The target was a bacterial plasmid maintenance system antidote protein of the XRE family.

Target sequence: MTRITTHPGEILKEEFMVPYELSASKLSGYLGVPLSRITEIVREKRGVSADTAIRLAKFFGTTPEFWTNLQARHDFSKIQAEKKTELQRIPTCQEVGACMVS

Starting nanobody, numbered sequentially along its chain: QVQLQESGGGLVQPGGSLRLSCAASGFISSLTEESWVRQAPGEGREWVSWIRSASGRIYYARSVKGRFTIARDNVKNTLYLLMDSLKSDDTAVYYCARDQLNITDGTFYEHWGQGTQVTVSS

Computed backbone of the complex, before any changes:
Amino acid sequence: MTRITTHPGEILKEEFMVPYELSASKLSGYLGVPLSRITEIVREKRGVSADTAIRLAKFFGTTPEFWTNLQARHDFSKIQAEKKTELQRIPTCQEVGACMVS
Amino acid sequence: QVQLQESGGGLVQPGGSLRLSCAASGFISSLTEESWVRQAPGEGREWVSWIRSASGRIYYARSVKGRFTIARDNVKNTLYLLMDSLKSDDTAVYYCARDQLNITDGTFYEHWGQGTQVTVSS
């Protein structure tokens, strides 16, 4: 049915930290952030904020949008999977006559 | 320009088996997921199985778990769906899809095949 897309923490771990042999401890030190921020992101318990995205982009040579778009896609997929019935009940503006369409 | 082409569909009796293939015409870097998606007449698309490219984790929809197997041949750049114990409810057009995230601009590109028809009829 609806799938939950890849969390940015999986990409950070598998496409960046593992190939470059970077521990969470080393990476957090280089980024100037608490260790727990990196470990929680890798464990998929914390999302990538704009602040973290900018730091990751600088360090790894990506854009910040690489991280924030990955996070946004994951967040949308999670909500759409978890709240499908609730969201399907939301009418369109046209269906309720609230938007003026000539 | 990457093109995906499915093959291996056809007409089969209930309980039968099919193997779908999805060949890619080129290399896609920065894949996030590779998927099989089906669409029955008058219905929405259903993701039936996918591989998360980074981890190699494999997922199945509950409706096909235990009956379908996804596999990838990296040498042939081909994605497979092995379908066993087919039911009439499995009748649909089956598409392969590959999701790519561009590292430099952060945009997603979804690559879709043309689809292959699978028909399970008694």

All structures and outcomes were computed predictions, with nothing measured in a laboratory.

The first trial made the edits Arg52Gln, Arg57Asn and Ile103Leu in the starting nanobody, the initial template. In CDR2, Arg52 had hydrogen-bonded to the backbone of target Ile4, touched Thr6 and formed a salt bridge with Glu10, while Arg57 had paired with target Glu10 and Glu44. In CDR3, Ile103 had rested on target Thr62 and Phe66. With these edits, predicted binding came out far weaker than for the template. No reliable bound arrangement emerged. Removing two positive charges beside target glutamates was a plausible cause, although the leucine may have contributed.

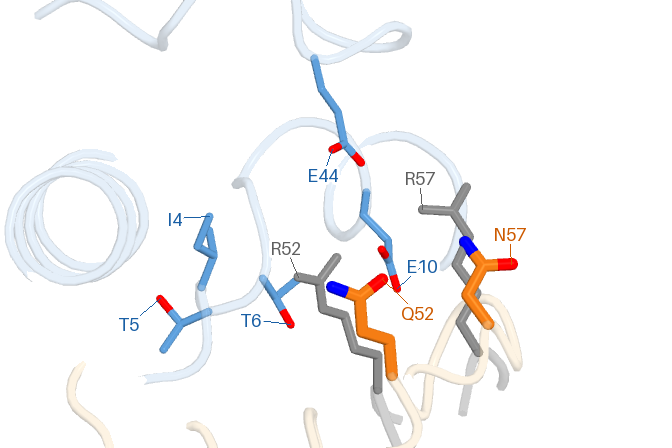
Arg52Gln and Arg57Asn near target Ile4, Thr6, Glu10 and Glu44, with old side chains in gray, new ones in orange and target residues in blue. Dashes in these pictures mark polar contacts in a single prediction; the text counts only contacts that most of the models share.

The second trial combined Arg52Lys with Asp105Tyr and Gly106Ala in CDR3. Asp105 had only grazed target Thr63, Glu65 and Asn69, and the Gly106 backbone had hydrogen-bonded to that asparagine. With these edits in place, the binder was predicted to outperform the template, and it became the new one. Lys52 kept the bond to target Ile4 and added one to Thr6, touching Glu10 without a salt bridge. Ala106 retained the backbone bond and reached target Glu65, whereas Tyr105 found no lasting partner. The added contacts may have helped, but no edit could be credited separately.

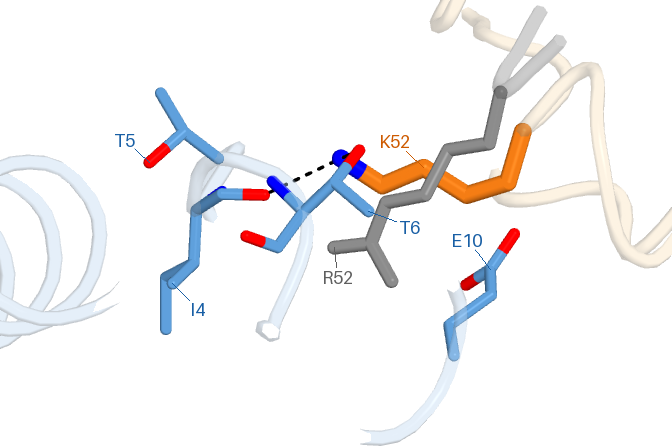
Arg52Lys beside target Ile4, Thr5, Thr6 and Glu10.

Next came Glu33Ala, Trp50Tyr and Phe108Val, one in each CDR. Glu33 had formed a salt bridge with target Arg3, Trp50 had lain against target Met1, Thr2 and Arg3, and Phe108 had covered target Asn69, Leu70 and Arg73. Benchmarked against the template, this variant ranked far lower for predicted binding. Its position on the target was uncertain. Alanine could not have kept the salt bridge, which made it a suspect, though two aromatic side chains changed as well.

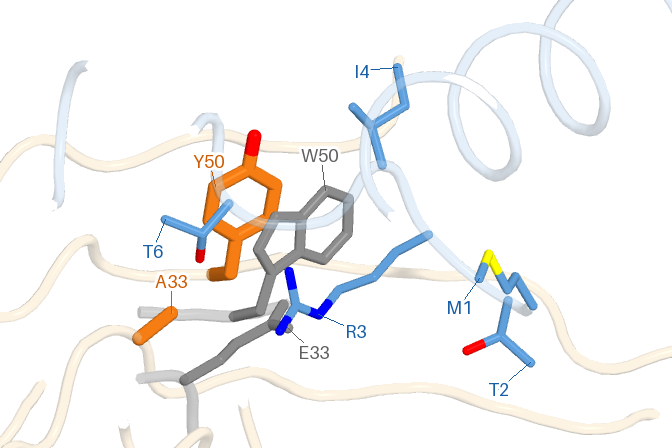
Trp50Tyr and Glu33Ala with target Met1, Thr2, Arg3, Ile4 and Thr6.

Asp99Trp replaced a CDR3 carboxylate that had paired with both Arg3 and Arg73 of the target. With this edit, modelled binding came out much weaker than for the template, and no convincing complex formed. A bulky, neutral indole was probably a poor substitute for a small anion shared by two arginines.

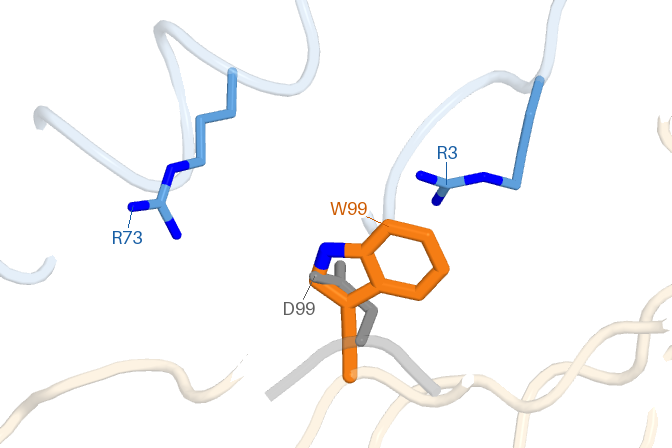
Asp99Trp with target Arg3 and Arg73.

Phe108Val was then tried alone, removing the ring that had lain across Asn69, Leu70 and Arg73 on a target helix. With valine in place, the binder outperformed the template in the prediction, and the edit was carried forward. Val108 touched only target Arg73, and the binder also lost the Lys52 bond to target Thr6 and the Glu110 salt bridge to target Arg3. These contacts did not explain the gain. The result did suggest that the third trial had suffered from its other edits.

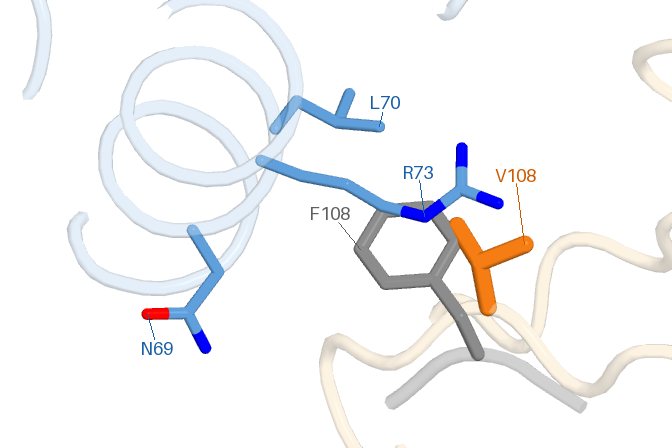
Phe108Val against target Asn69, Leu70 and Arg73.

Ser55His altered a CDR2 residue that had hydrogen-bonded to target Glu10 through both backbone and side chain, while nestling against Glu10 and Glu14. Set against the template, the variant ranked far lower for computed binding. It could not be placed with confidence. The imidazole was probably too large to reproduce the close approach of the serine hydroxyl.

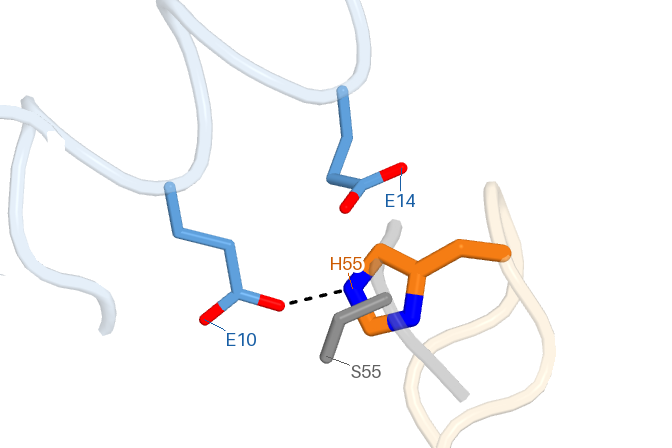
Ser55His beside target Glu10 and Glu14.

Glu33Thr changed only the CDR1 partner of target Arg3. With threonine there, predicted binding came out far weaker than for the template. No dependable structure resulted, but a short, uncharged side chain could not have maintained the salt bridge, suggesting that this charge pair mattered.

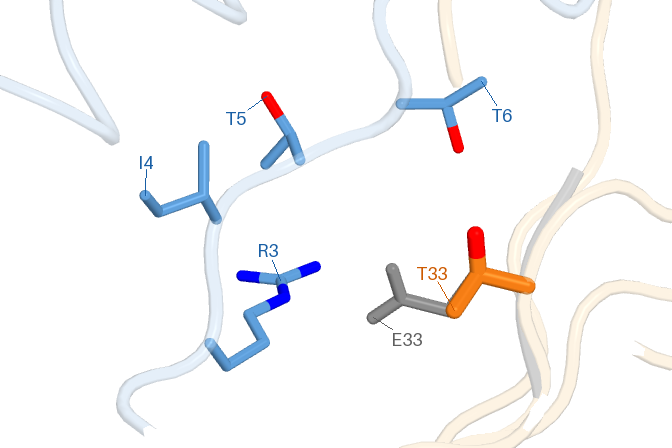
Glu33Thr, overlaid on the template's pose, with target Arg3, Ile4, Thr5 and Thr6.

The eighth trial joined Ala54Gly, Ile58Thr and Asp99Glu. In CDR2, Ala54 had touched target Glu10, Glu14 and Glu15, and Ile58 had made no consistent contact; Asp99 had bridged target Arg3 and Arg73. With these edits in place, the binder was predicted to underperform the template by a wide margin. Glu99 kept both salt bridges and added a hydrogen bond to target Thr6, Thr58 remained uninvolved, and Gly54 scarcely reached the target. The missing methyl group, a more flexible CDR2 or the longer acid could each have been responsible.

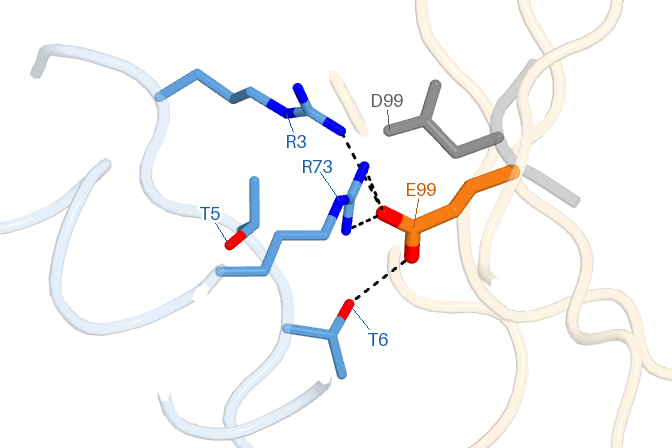
Asp99Glu among target Arg3, Thr5, Thr6 and Arg73.

Ile103Val trimmed one carbon from a side chain that had leaned on target Phe66. Benchmarked against the template, the variant ranked lower for predicted binding. Valine still met the same ring, so the cost probably reflected less complete coverage of its nonpolar surface.

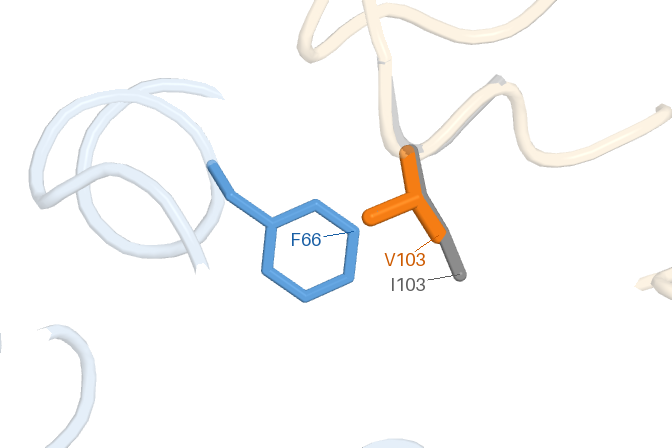
Ile103Val against target Phe66.

Ser53His, Ser55Lys and Ala106Ser followed. Ser53 had brushed target Glu10, Ser55 had hydrogen-bonded to it, and Ala106 had contacted target Glu65 and Asn69. With this combination, computed binding came out far weaker than for the template. Ser106 gained a hydrogen bond to target Thr63 and contact with Phe66, but His53 had no stable partner, and Lys55 touched target Glu10 without hydrogen bonding. Losing the bonds of Ser55 was a likely cost, even with a positive charge offered to this acidic patch.

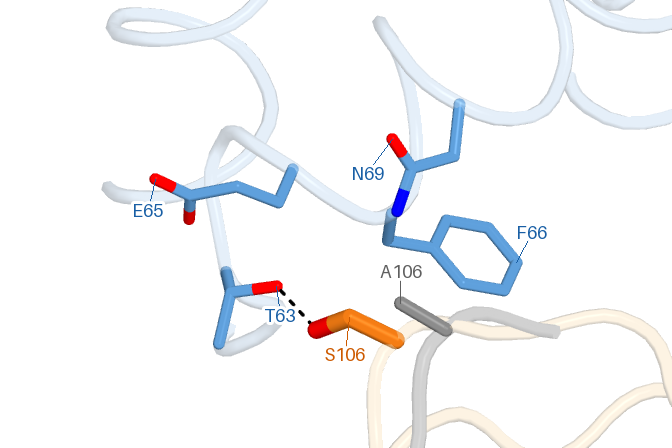
Ala106Ser with target Thr63, Glu65, Phe66 and Asn69.

The eleventh trial introduced Thr32Met, Arg57His and Tyr59Ile. Thr32 in CDR1 had skimmed target Thr6 and Ile11, Arg57 had paired with target Glu10 and Glu44, and Tyr59 in CDR2 had rested on target Met1. So edited, the binder fell far short of the template in the prediction. No trustworthy complex was obtained, leaving no contacts from which to assign the loss.

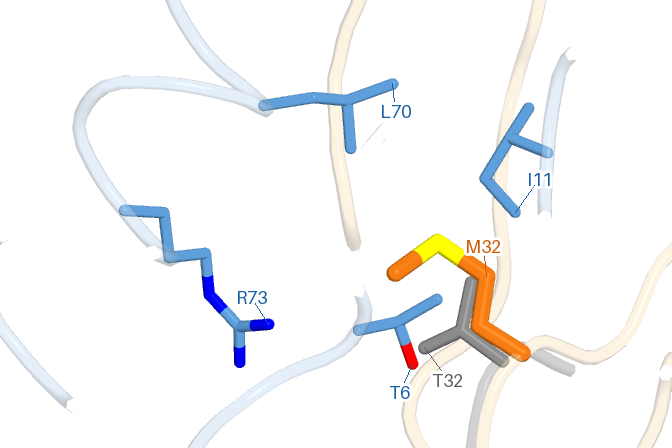
Thr32Met near target Thr6, Ile11, Leu70 and Arg73.

Ser55Arg put a long cation in place of the serine that had sat against target Glu10 and Glu14. Compared with the template, the variant ranked far lower for modelled binding, and its placement was unresolved. As with histidine and lysine, the likely lesson was that this site depended on small size and hydrogen-bond geometry more than on complementary charge.

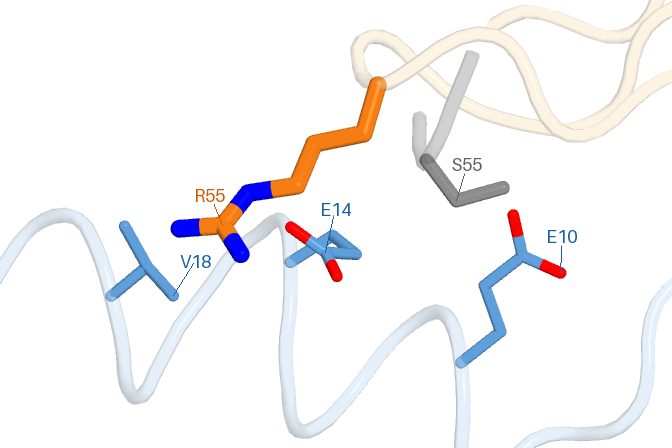
Ser55Arg with target Glu10, Glu14 and Val18.

Thr32Leu, Lys52Ser and Ala106Gln were tried together. Thr32 had made only glancing contact, Lys52 had bonded to the target Ile4 backbone and touched Glu10, and Ala106 had engaged target Glu65 and Asn69. With these edits, predicted binding came out much weaker than for the template. Leu32 reached target Ile11 and Leu70, Ser52 hydrogen-bonded to target Glu10, and Gln106 bonded to target Thr63 and touched Phe66. The bonds to target Ile4 and Asn69 vanished, however, as did the contacts of binder Trp50 and Tyr59 with target Met1. Those losses may have outweighed the gains.

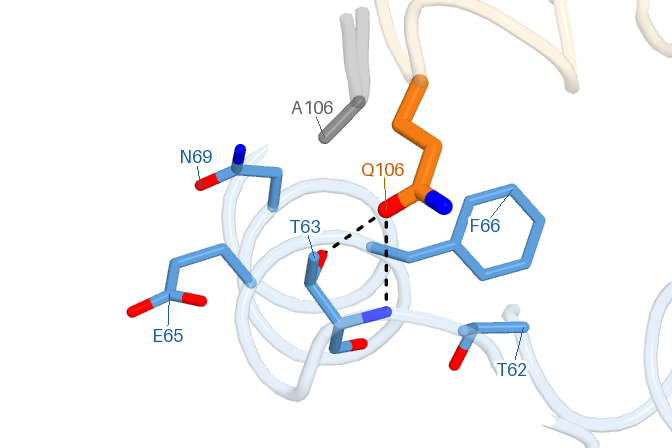
Ala106Gln among target Thr62, Thr63, Glu65, Phe66 and Asn69.

Another trial grouped Glu33Thr, Ser55His and Ile103Met, at positions that had chiefly engaged target Arg3, Glu10 and Phe66, respectively. With all three in place, the binder was predicted to underperform the template severely. It adopted no well-defined position. The first two edits had each been costly alone, so little could be inferred about methionine.

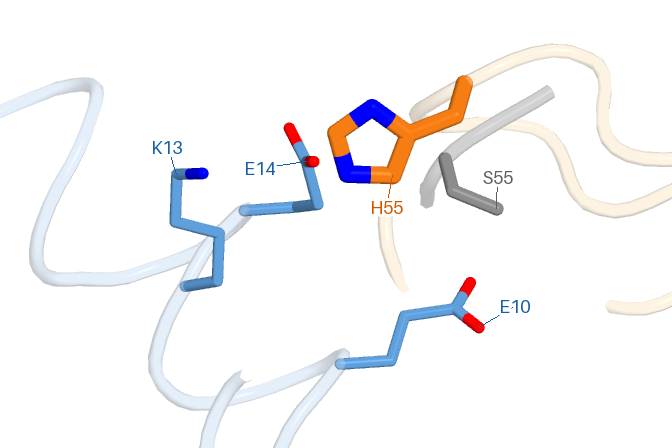
Ser55His, overlaid on the template's pose, with target Glu10, Lys13 and Glu14.

Ser55Asp, Tyr59Lys and Ala106Ser changed the serine bonded to target Glu10, the tyrosine on target Met1 and the alanine beside target Glu65 and Asn69. Benchmarked against the template, the variant ranked far lower for computed binding. The complex was too uncertain to interpret, although repulsion between Asp55 and the target glutamates was a reasonable suspicion.

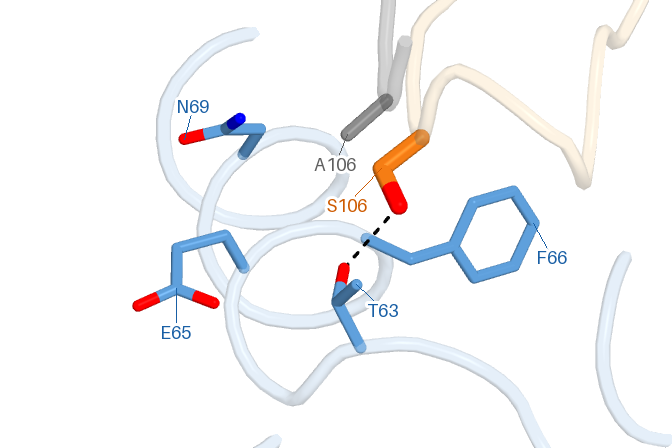
Ala106Ser near target Thr63, Glu65, Phe66 and Asn69.

The sixteenth trial combined Thr32Leu, Trp50Tyr and Arg57Lys. Thr32 had hardly reached target Thr6 and Ile11, Trp50 had covered target Met1 through Arg3, and Arg57 had formed salt bridges with target Glu10 and Glu44. With these edits, predicted binding came out far stronger than for the template, and all were kept. Leu32 settled against target Ile11 and Leu70, its backbone hydrogen-bonding to Thr6. Tyr50 still touched target Met1 and Arg3 and added a bond to the Ile4 backbone, while binder Glu33 gained one to the target Thr6 backbone. Lys57 had no persistent contact, and binder Glu110 lost its salt bridge to target Arg73. Better nonpolar packing and backbone recognition probably outweighed the lost charge pairs. Both Thr32Leu and Trp50Tyr had also appeared in poorly ranked combinations, a reminder that a group's outcome need not describe each member.

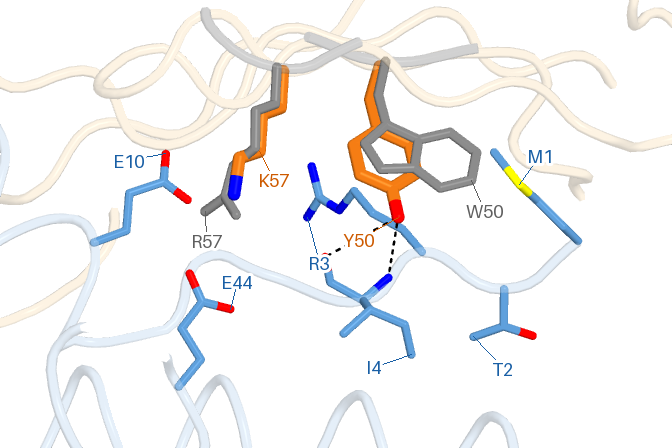
Trp50Tyr and Arg57Lys with target Met1, Arg3, Ile4, Glu10 and Glu44.

This variant was the best overall, with a confidently modelled interface and predicted binding far above that of the start. It carried Thr32Leu, Trp50Tyr, Arg52Lys, Arg57Lys, Asp105Tyr, Gly106Ala and Phe108Val.

Final sequence: QVQLQESGGGLVQPGGSLRLSCAASGFISSLLEESWVRQAPGEGREWVSYIKSASGKIYYARSVKGRFTIARDNVKNTLYLLMDSLKSDDTAVYYCARDQLNITYATVYEHWGQGTQVTVSS

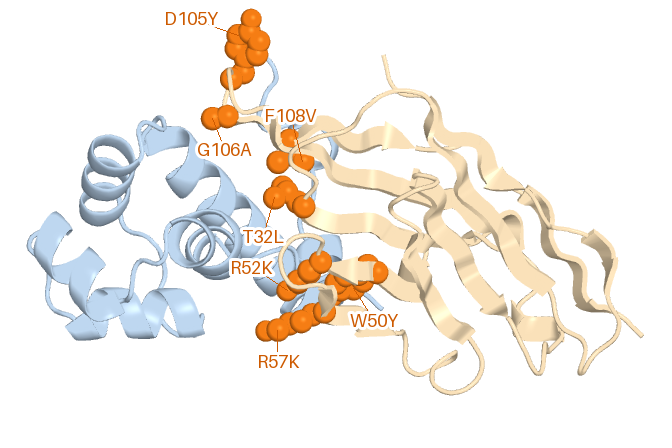
The whole final complex, with the target pale blue, the binder pale orange and side chains that differ from the start as orange spheres.

Taken together, the predictions favored a binder that offered two acids, Glu33 and Asp99, to target Arg3 and Arg73. Along the target's N-terminal loop, the preferred design placed aromatic side chains at binder positions 47 and 50, with Tyr50 bonding to the target backbone and Lys52 lying against target Thr6 and Glu10. The acidic target helix bearing Glu10, Glu14 and Glu15 was best met by the small binder residues Ala54 and Ser55. Aliphatic side chains suited the nonpolar patch, with Leu32 on target Ile11 and Leu70, and Leu101 and Ile103 on target Phe66. Nearby, the Ala106 backbone bonded to target Asn69, and valine was preferred to phenylalanine at binder position 108. The predictions argued against removing either acid, shortening Ile103, or putting a bulky or charged residue in place of Ser55.